Engineer: The target is the RGS domain of RGS domain-containing serine/threonine-protein kinase A from Dictyostelium discoideum: KFIETITDPTTLNSFRSFMENTQSNENLEFFLEVKRFNTIQDQVLLKHTCDDIWRRFFDDLAVTQLCVESSLKKLINNRRENPTHSMFNEVLDLLLDDIVCDAFRNYISSPFNPEWK

The starting design is a 73-residue minibinder: MSEEEQREADRRYAQAVAQRDYLAARVRGANRKFEGLGEEGKRRADELKERLQATIDVLLREIARYRRERRAQ

How does it sit?

Analyst: All structures and binding changes here are computed, not measured. Two binder helices lie against an acidic surface. Binder R20, A24, I56 and L60 gather around target C67, in a loop. Along that stretch, binder N31 touches target L61, while binder K49, Q53 and D57 hydrogen-bond to the target backbone at D60, V68 and S70, respectively. Binder R20, R28, R67 and R71 form salt bridges among target E26, D97, D98 and D102, and binder Y13 hydrogen-bonds to target D102.

Engineer: Is the V27I/K49I variant predicted to be a poorer binder than the start?

Analyst: No, an equivalent one. Binder position 27 grazes target Q65 with either side chain. Isoleucine at 49 gives up lysine's hydrogen bond to the target's D60 backbone, which suggests that bond is dispensable. The start remains the working design.

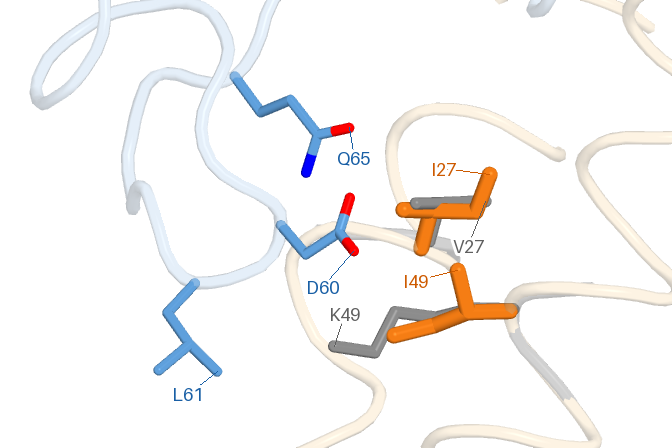
K49I and V27I beside target D60, L61 and Q65, with old side chains gray, new ones orange and target residues blue. Only one of the repeated predictions is pictured each time, with dashes for its possible hydrogen bonds; the description keeps to bonds found in a majority of the models.

Engineer: Should I prioritize A18E/V58L?

Analyst: There is no particular reason to; predicted binding is about unchanged. Neither position holds a target contact before or after. Binder K49 gains a salt bridge to target D60 without evident benefit, and the edits are left behind.

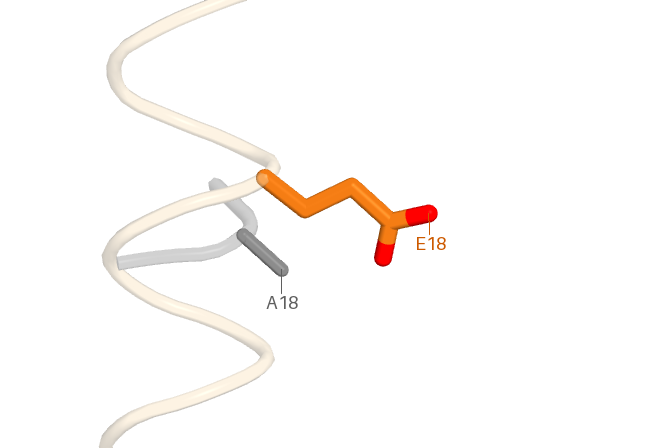
A18E, with no target residue close enough to draw.

Engineer: Is G29S/V58I deleterious?

Analyst: No, it is predicted to be neutral and is not kept. Both positions stay off the target. Elsewhere, binder R28 meets target T64, and binder R70 pairs with target D102 but also nears target R105, so attraction and repulsion may offset each other.

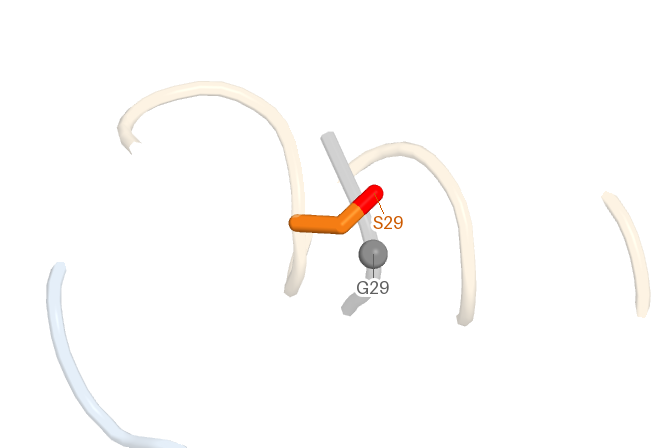
G29S, with no target residue in drawing range.

Engineer: What would you expect from D57N/R71H?

Analyst: Weaker binding, likely, so the working design stands. Binder D57 lies against target E69 and hydrogen-bonds to both backbone and side chain of target S70, while binder R71 pairs with target D97. The variant cannot be placed reliably. Asparagine accepts hydrogen bonds less strongly than aspartate, and histidine is short and mostly uncharged, so either edit could be responsible.

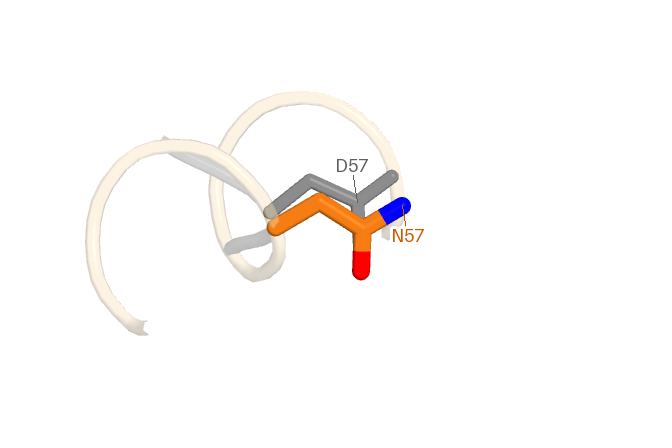
D57N, with the old binder laid onto the new pose and no target residue near enough to draw.

Engineer: Does A25R/F34Y make a poorer binder in the predictions?

Analyst: No, a slightly better one, and it becomes the working design. Binder R25 brushes target Q23, which alanine does not reach, while position 34 still has no steady contact. Binder N31 gains a hydrogen bond to the target's D60 backbone. That may help, but neither edit can be credited alone.

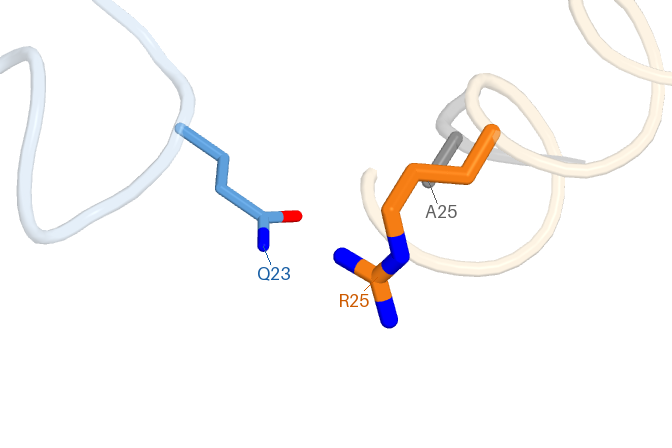
A25R beside target Q23.

Engineer: Should L60R/R61Y be high on my list to make?

Analyst: No, deprioritize it; predicted binding falls sharply. In the working design, binder L60 rests on target V68 and E69, and binder R61 forms a salt bridge with that glutamate. The variant has no trustworthy pose. Plausibly, a charge fits badly where leucine packs, and tyrosine cannot replace the ion pair.

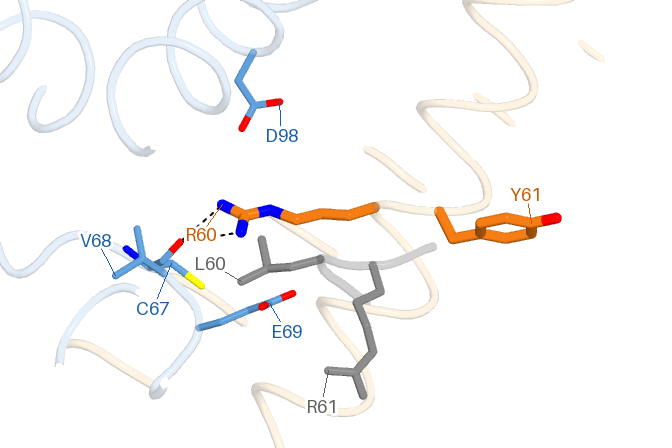
L60R and R61Y with target C67, V68, E69 and D98.

Engineer: Is Y13R/V17N deleterious?

Analyst: Yes, severely so in the prediction, and it is dropped. Binder Y13 leans on and hydrogen-bonds to target D102, which binder V17 just reaches. Arginine might seem suited to that acid, yet the variant's placement is uncertain. Losing aromatic and nonpolar surface could matter, as could asparagine's poor fit in a helix.

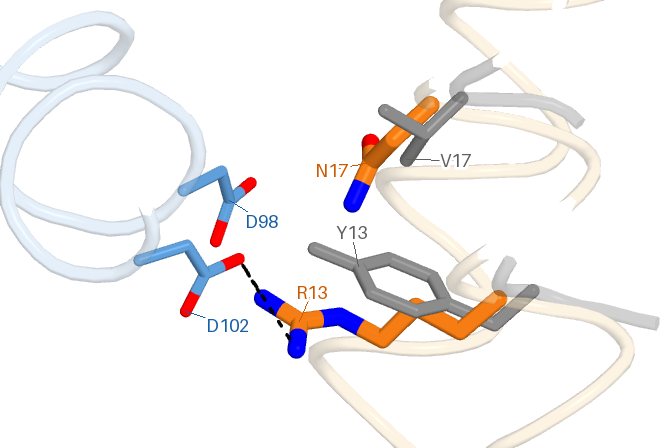
Y13R and V17N near target D98 and D102.

Engineer: What should I expect from A24I/R61E?

Analyst: Expect roughly unchanged binding, so neither edit is kept. Isoleucine at binder 24 touches target C67 as alanine does. Binder E61 puts a like charge beside target E69 in place of a salt bridge, and binder Y13 loses target D102. New packing by binder R25 and R28 may compensate, but the salt bridge at 61 appears optional.

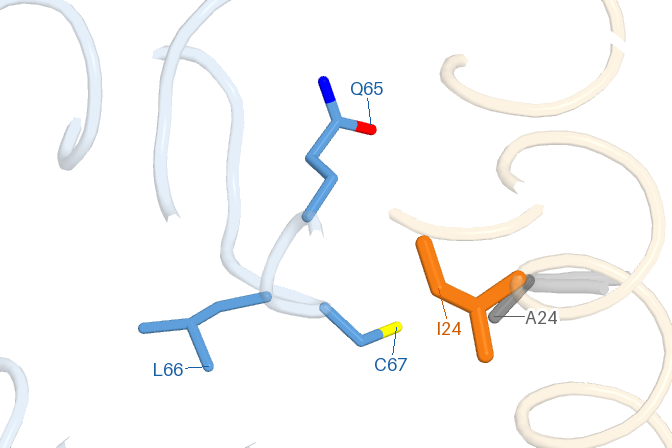
A24I beside target Q65, L66 and C67.

Engineer: Is Q53F/R67H modelled as a poorer binder than the working design?

Analyst: Yes, a far poorer one. Binder Q53 hydrogen-bonds to the target's V68 backbone, and binder R67 lies across target D97 and D98, forming salt bridges with D98 and D102. The new contacts cannot be assigned with confidence. Phenylalanine cannot make that hydrogen bond and histidine lacks arginine's reach and dependable charge, so both are suspects.

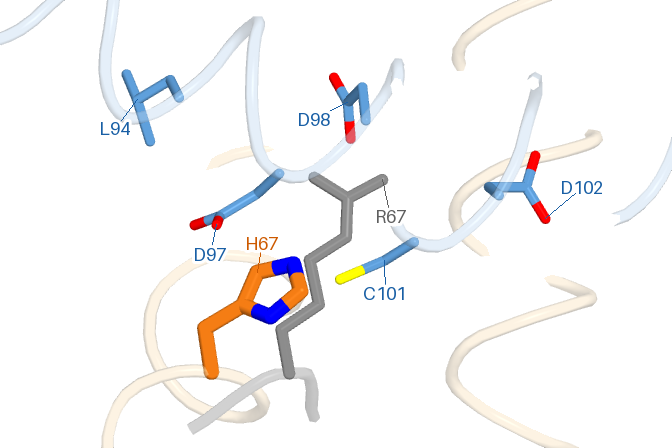
R67H with target L94, D97, D98, C101 and D102.

Engineer: Should I prioritize R25Q/R71N?

Analyst: Not especially; computed binding stays about level, and the working design is retained. Binder Q25 turns a glancing contact with target Q23 into a hydrogen bond to its backbone, while binder N71 loses the salt bridge to target D97. Either these offset or R71 contributes little, which would point toward D57N in the earlier D57N/R71H loss.

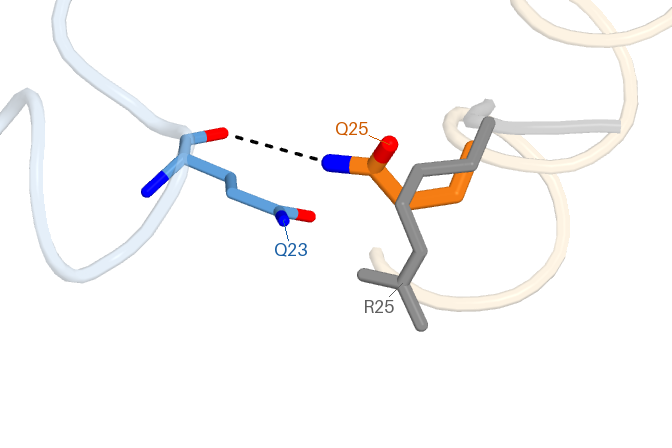
R25Q beside target Q23.

Engineer: Would L60M/R67N be deleterious?

Analyst: Yes, it is predicted to weaken binding, and no dependable pose emerges. Methionine keeps binder 60 nonpolar but changes the shape offered to target V68 and E69. Asparagine at 67 removes the charge that pairs with target D98 and D102. Both positions again feature in a loss, though neither is isolated.

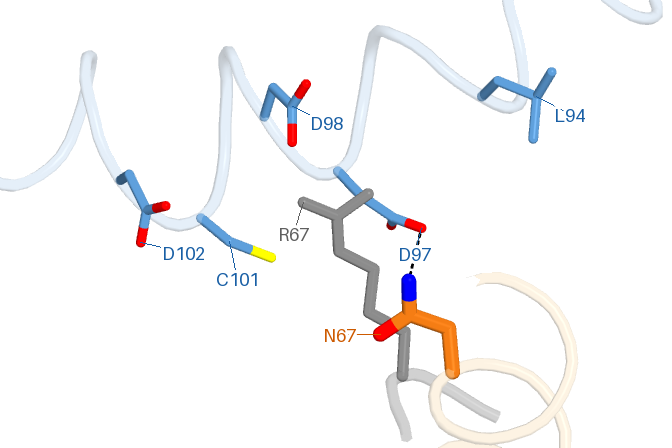
R67N with target L94, D97, D98, C101 and D102.

Engineer: What would happen with K33R/A45S?

Analyst: Expect about the same binding, so it is not adopted. Neither site engages the target with either side chain. Elsewhere, the hydrogen bond to the target's D60 backbone passes from binder N31 to K49, and binder Y13 loses target D102, with no apparent net cost.

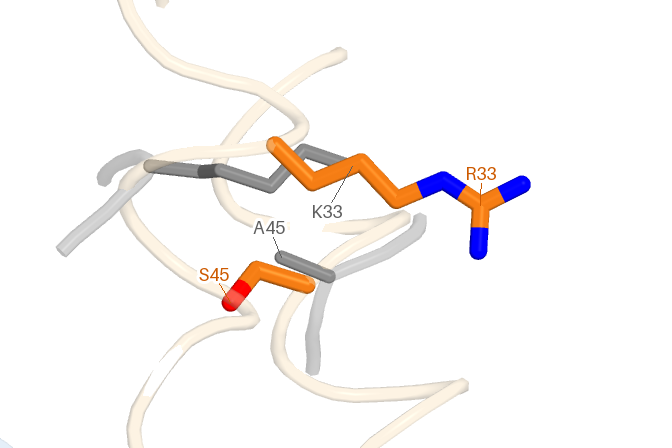
K33R and A45S, with the old binder laid onto the new pose and no target residue in drawing range.

Engineer: Is N31K/T55Y predicted to bind more poorly?

Analyst: Yes, more poorly. Binder N31 hydrogen-bonds to the target's D60 backbone and nestles against L61, whereas binder T55 has no steady contact. The variant's pose is unresolved. A long lysine may fit this loop less well than a compact amide, although the bulky tyrosine could also contribute.

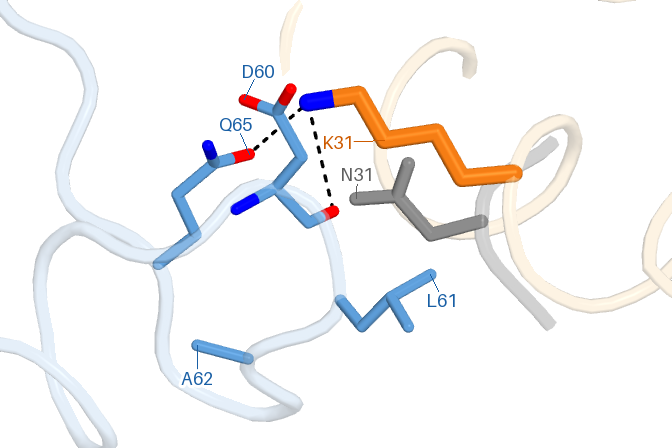
N31K with target D60, L61, A62 and Q65.

Engineer: Does R25G/R26E deserve priority?

Analyst: Not particularly; predicted binding hardly moves, and it is set aside. Glycine removes binder 25's light touch on target Q23, and binder 26 stays off the target. The salt bridge from binder R28 to target E26 also disappears, suggesting that this part of the interface is forgiving.

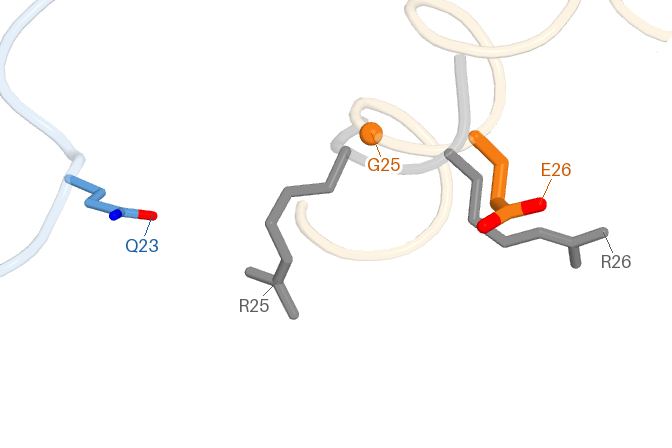
R25G and R26E near target Q23.

Engineer: Is N31Y/D57H deleterious?

Analyst: Yes, with a large predicted loss. Binder N31 and D57 are small polar residues that hydrogen-bond to the target backbone at D60 and S70. The variant has no reliable placement, but rings may be unable to reproduce that close geometry. This fits the earlier losses involving each position without apportioning blame.

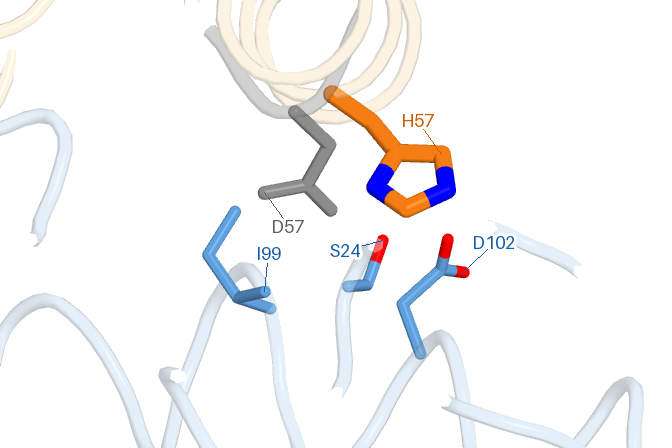
D57H, with the old binder laid onto the new pose and target S24, I99 and D102 drawn.

Engineer: What would you expect of R12Q/V58I?

Analyst: Expect little change in binding, so the working design stays. Neither position has a lasting target contact in either form. Binder R20 gains a salt bridge to target D102 while binder R28 loses its own to target E26, perhaps an even trade.

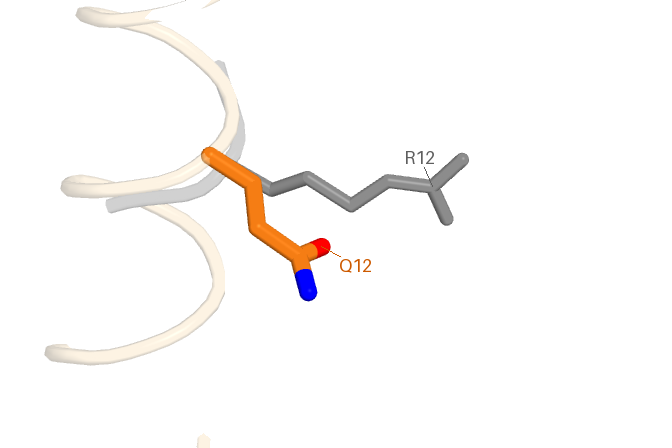
R12Q, with no target residue near enough to show.

Engineer: Is R20K/V27I a poorer binder in the predictions?

Analyst: No, a better one, and it becomes the working design. Binder K20 preserves arginine's packing against target C67 and salt bridge to D98, and binder 27 still only skims target Q65. Binder R28 now meets target V63 and T64, and binder N31 hydrogen-bonds to the target's A62 backbone, though binder Y13 loses target D102. Closer seating on the loop may explain the gain. V27I also appears in the neutral V27I/K49I variant, but that does not isolate either edit.

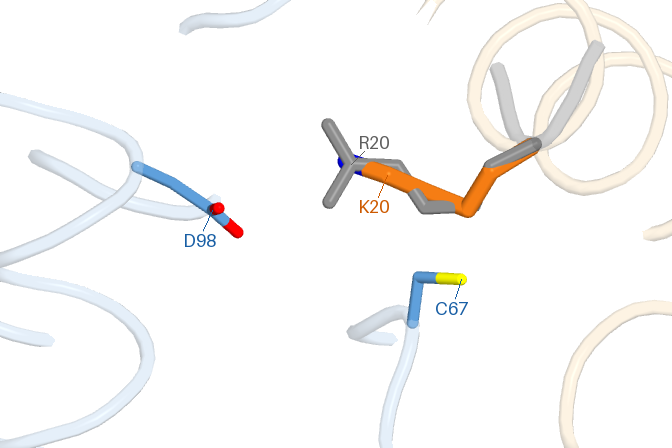
R20K with target C67 and D98.

Engineer: Should I prioritize G38D/D46R?

Analyst: Yes; predicted binding rises greatly, and this is now the working design. Neither binder 38, in the connecting loop, nor 46, in the second helix, steadily touches the target before or after. Binder N31 gains packing against target V63, but the contacts do not explain so large a change. A steadier turn or more favorable long-range electrostatics are only possibilities.

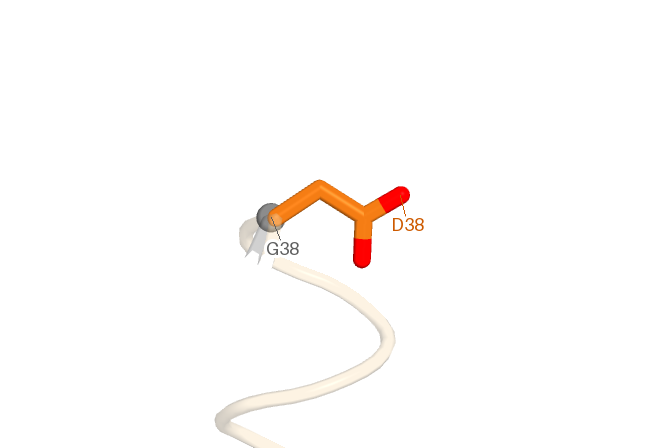
G38D, with no target residue close enough to draw.

Engineer: Is R32L/Q53K deleterious?

Analyst: Yes, strongly so in the prediction, and it is not kept. Binder R32 rests against target V63, which leucine scarcely reaches. Binder K53 exchanges glutamine's hydrogen bond to the target's V68 backbone for a salt bridge with target D60. Binder K20 and R28 lose their salt bridges to target D98 and E26, and binder A24 leaves target C67. The new ion pair seems a poor substitute for the original fit, though either edit could cause the disruption.

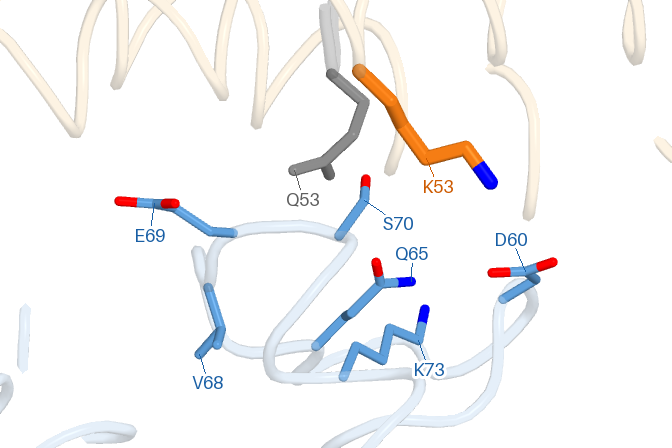
Q53K with target D60, Q65, V68, E69, S70 and K73.

Engineer: Which design is best overall?

Analyst: The one carrying R20K/A25R/V27I/F34Y/G38D/D46R, predicted to bind far better than the start, with a confidently modelled interface: MSEEEQREADRRYAQAVAQKDYLARRIRGANRKYEGLDEEGKRRARELKERLQATIDVLLREIARYRRERRAQ

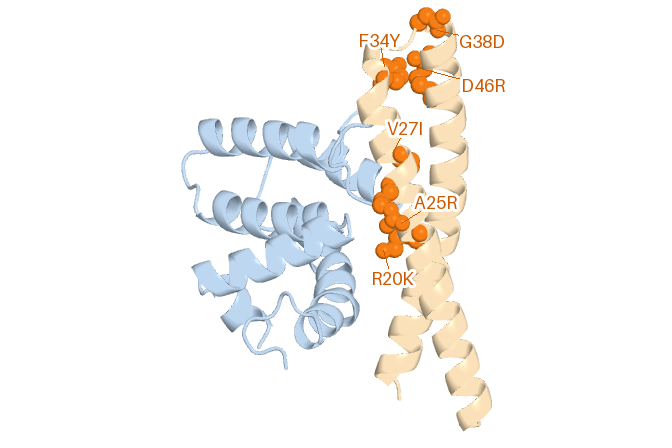
The whole final complex, with the target pale blue, the binder pale orange and side chains that differ from the start as orange spheres.

Engineer: What does this target want from a binder?

Analyst: The predictions favor a close fit along target D60 to S70. That means nonpolar side chains at binder 24, 56 and 60 around target C67, with leucine favored at 60, and polar N31, Q53 and D57 to hydrogen-bond to the target backbone. In the best design, binder R28, R32 and Y34 add packing along that loop. The predictions also favor long, positive side chains at binder 20 and 67, facing target D98 and, for R67, D102. The D38/R46 pair is worth keeping, though its role is unexplained.

Salt bridges from binder 61 and 71 look more negotiable. Binder Y13's contacts come and go, yet replacing it together with V17 is strongly disfavored. Since the edits come in pairs, these assignments remain inferences. The predictions argue against rings at binder 31, 53 or 57, against shortening and neutralizing R67, and against putting positive charge into a packing or backbone-bonding position simply because the target is acidic.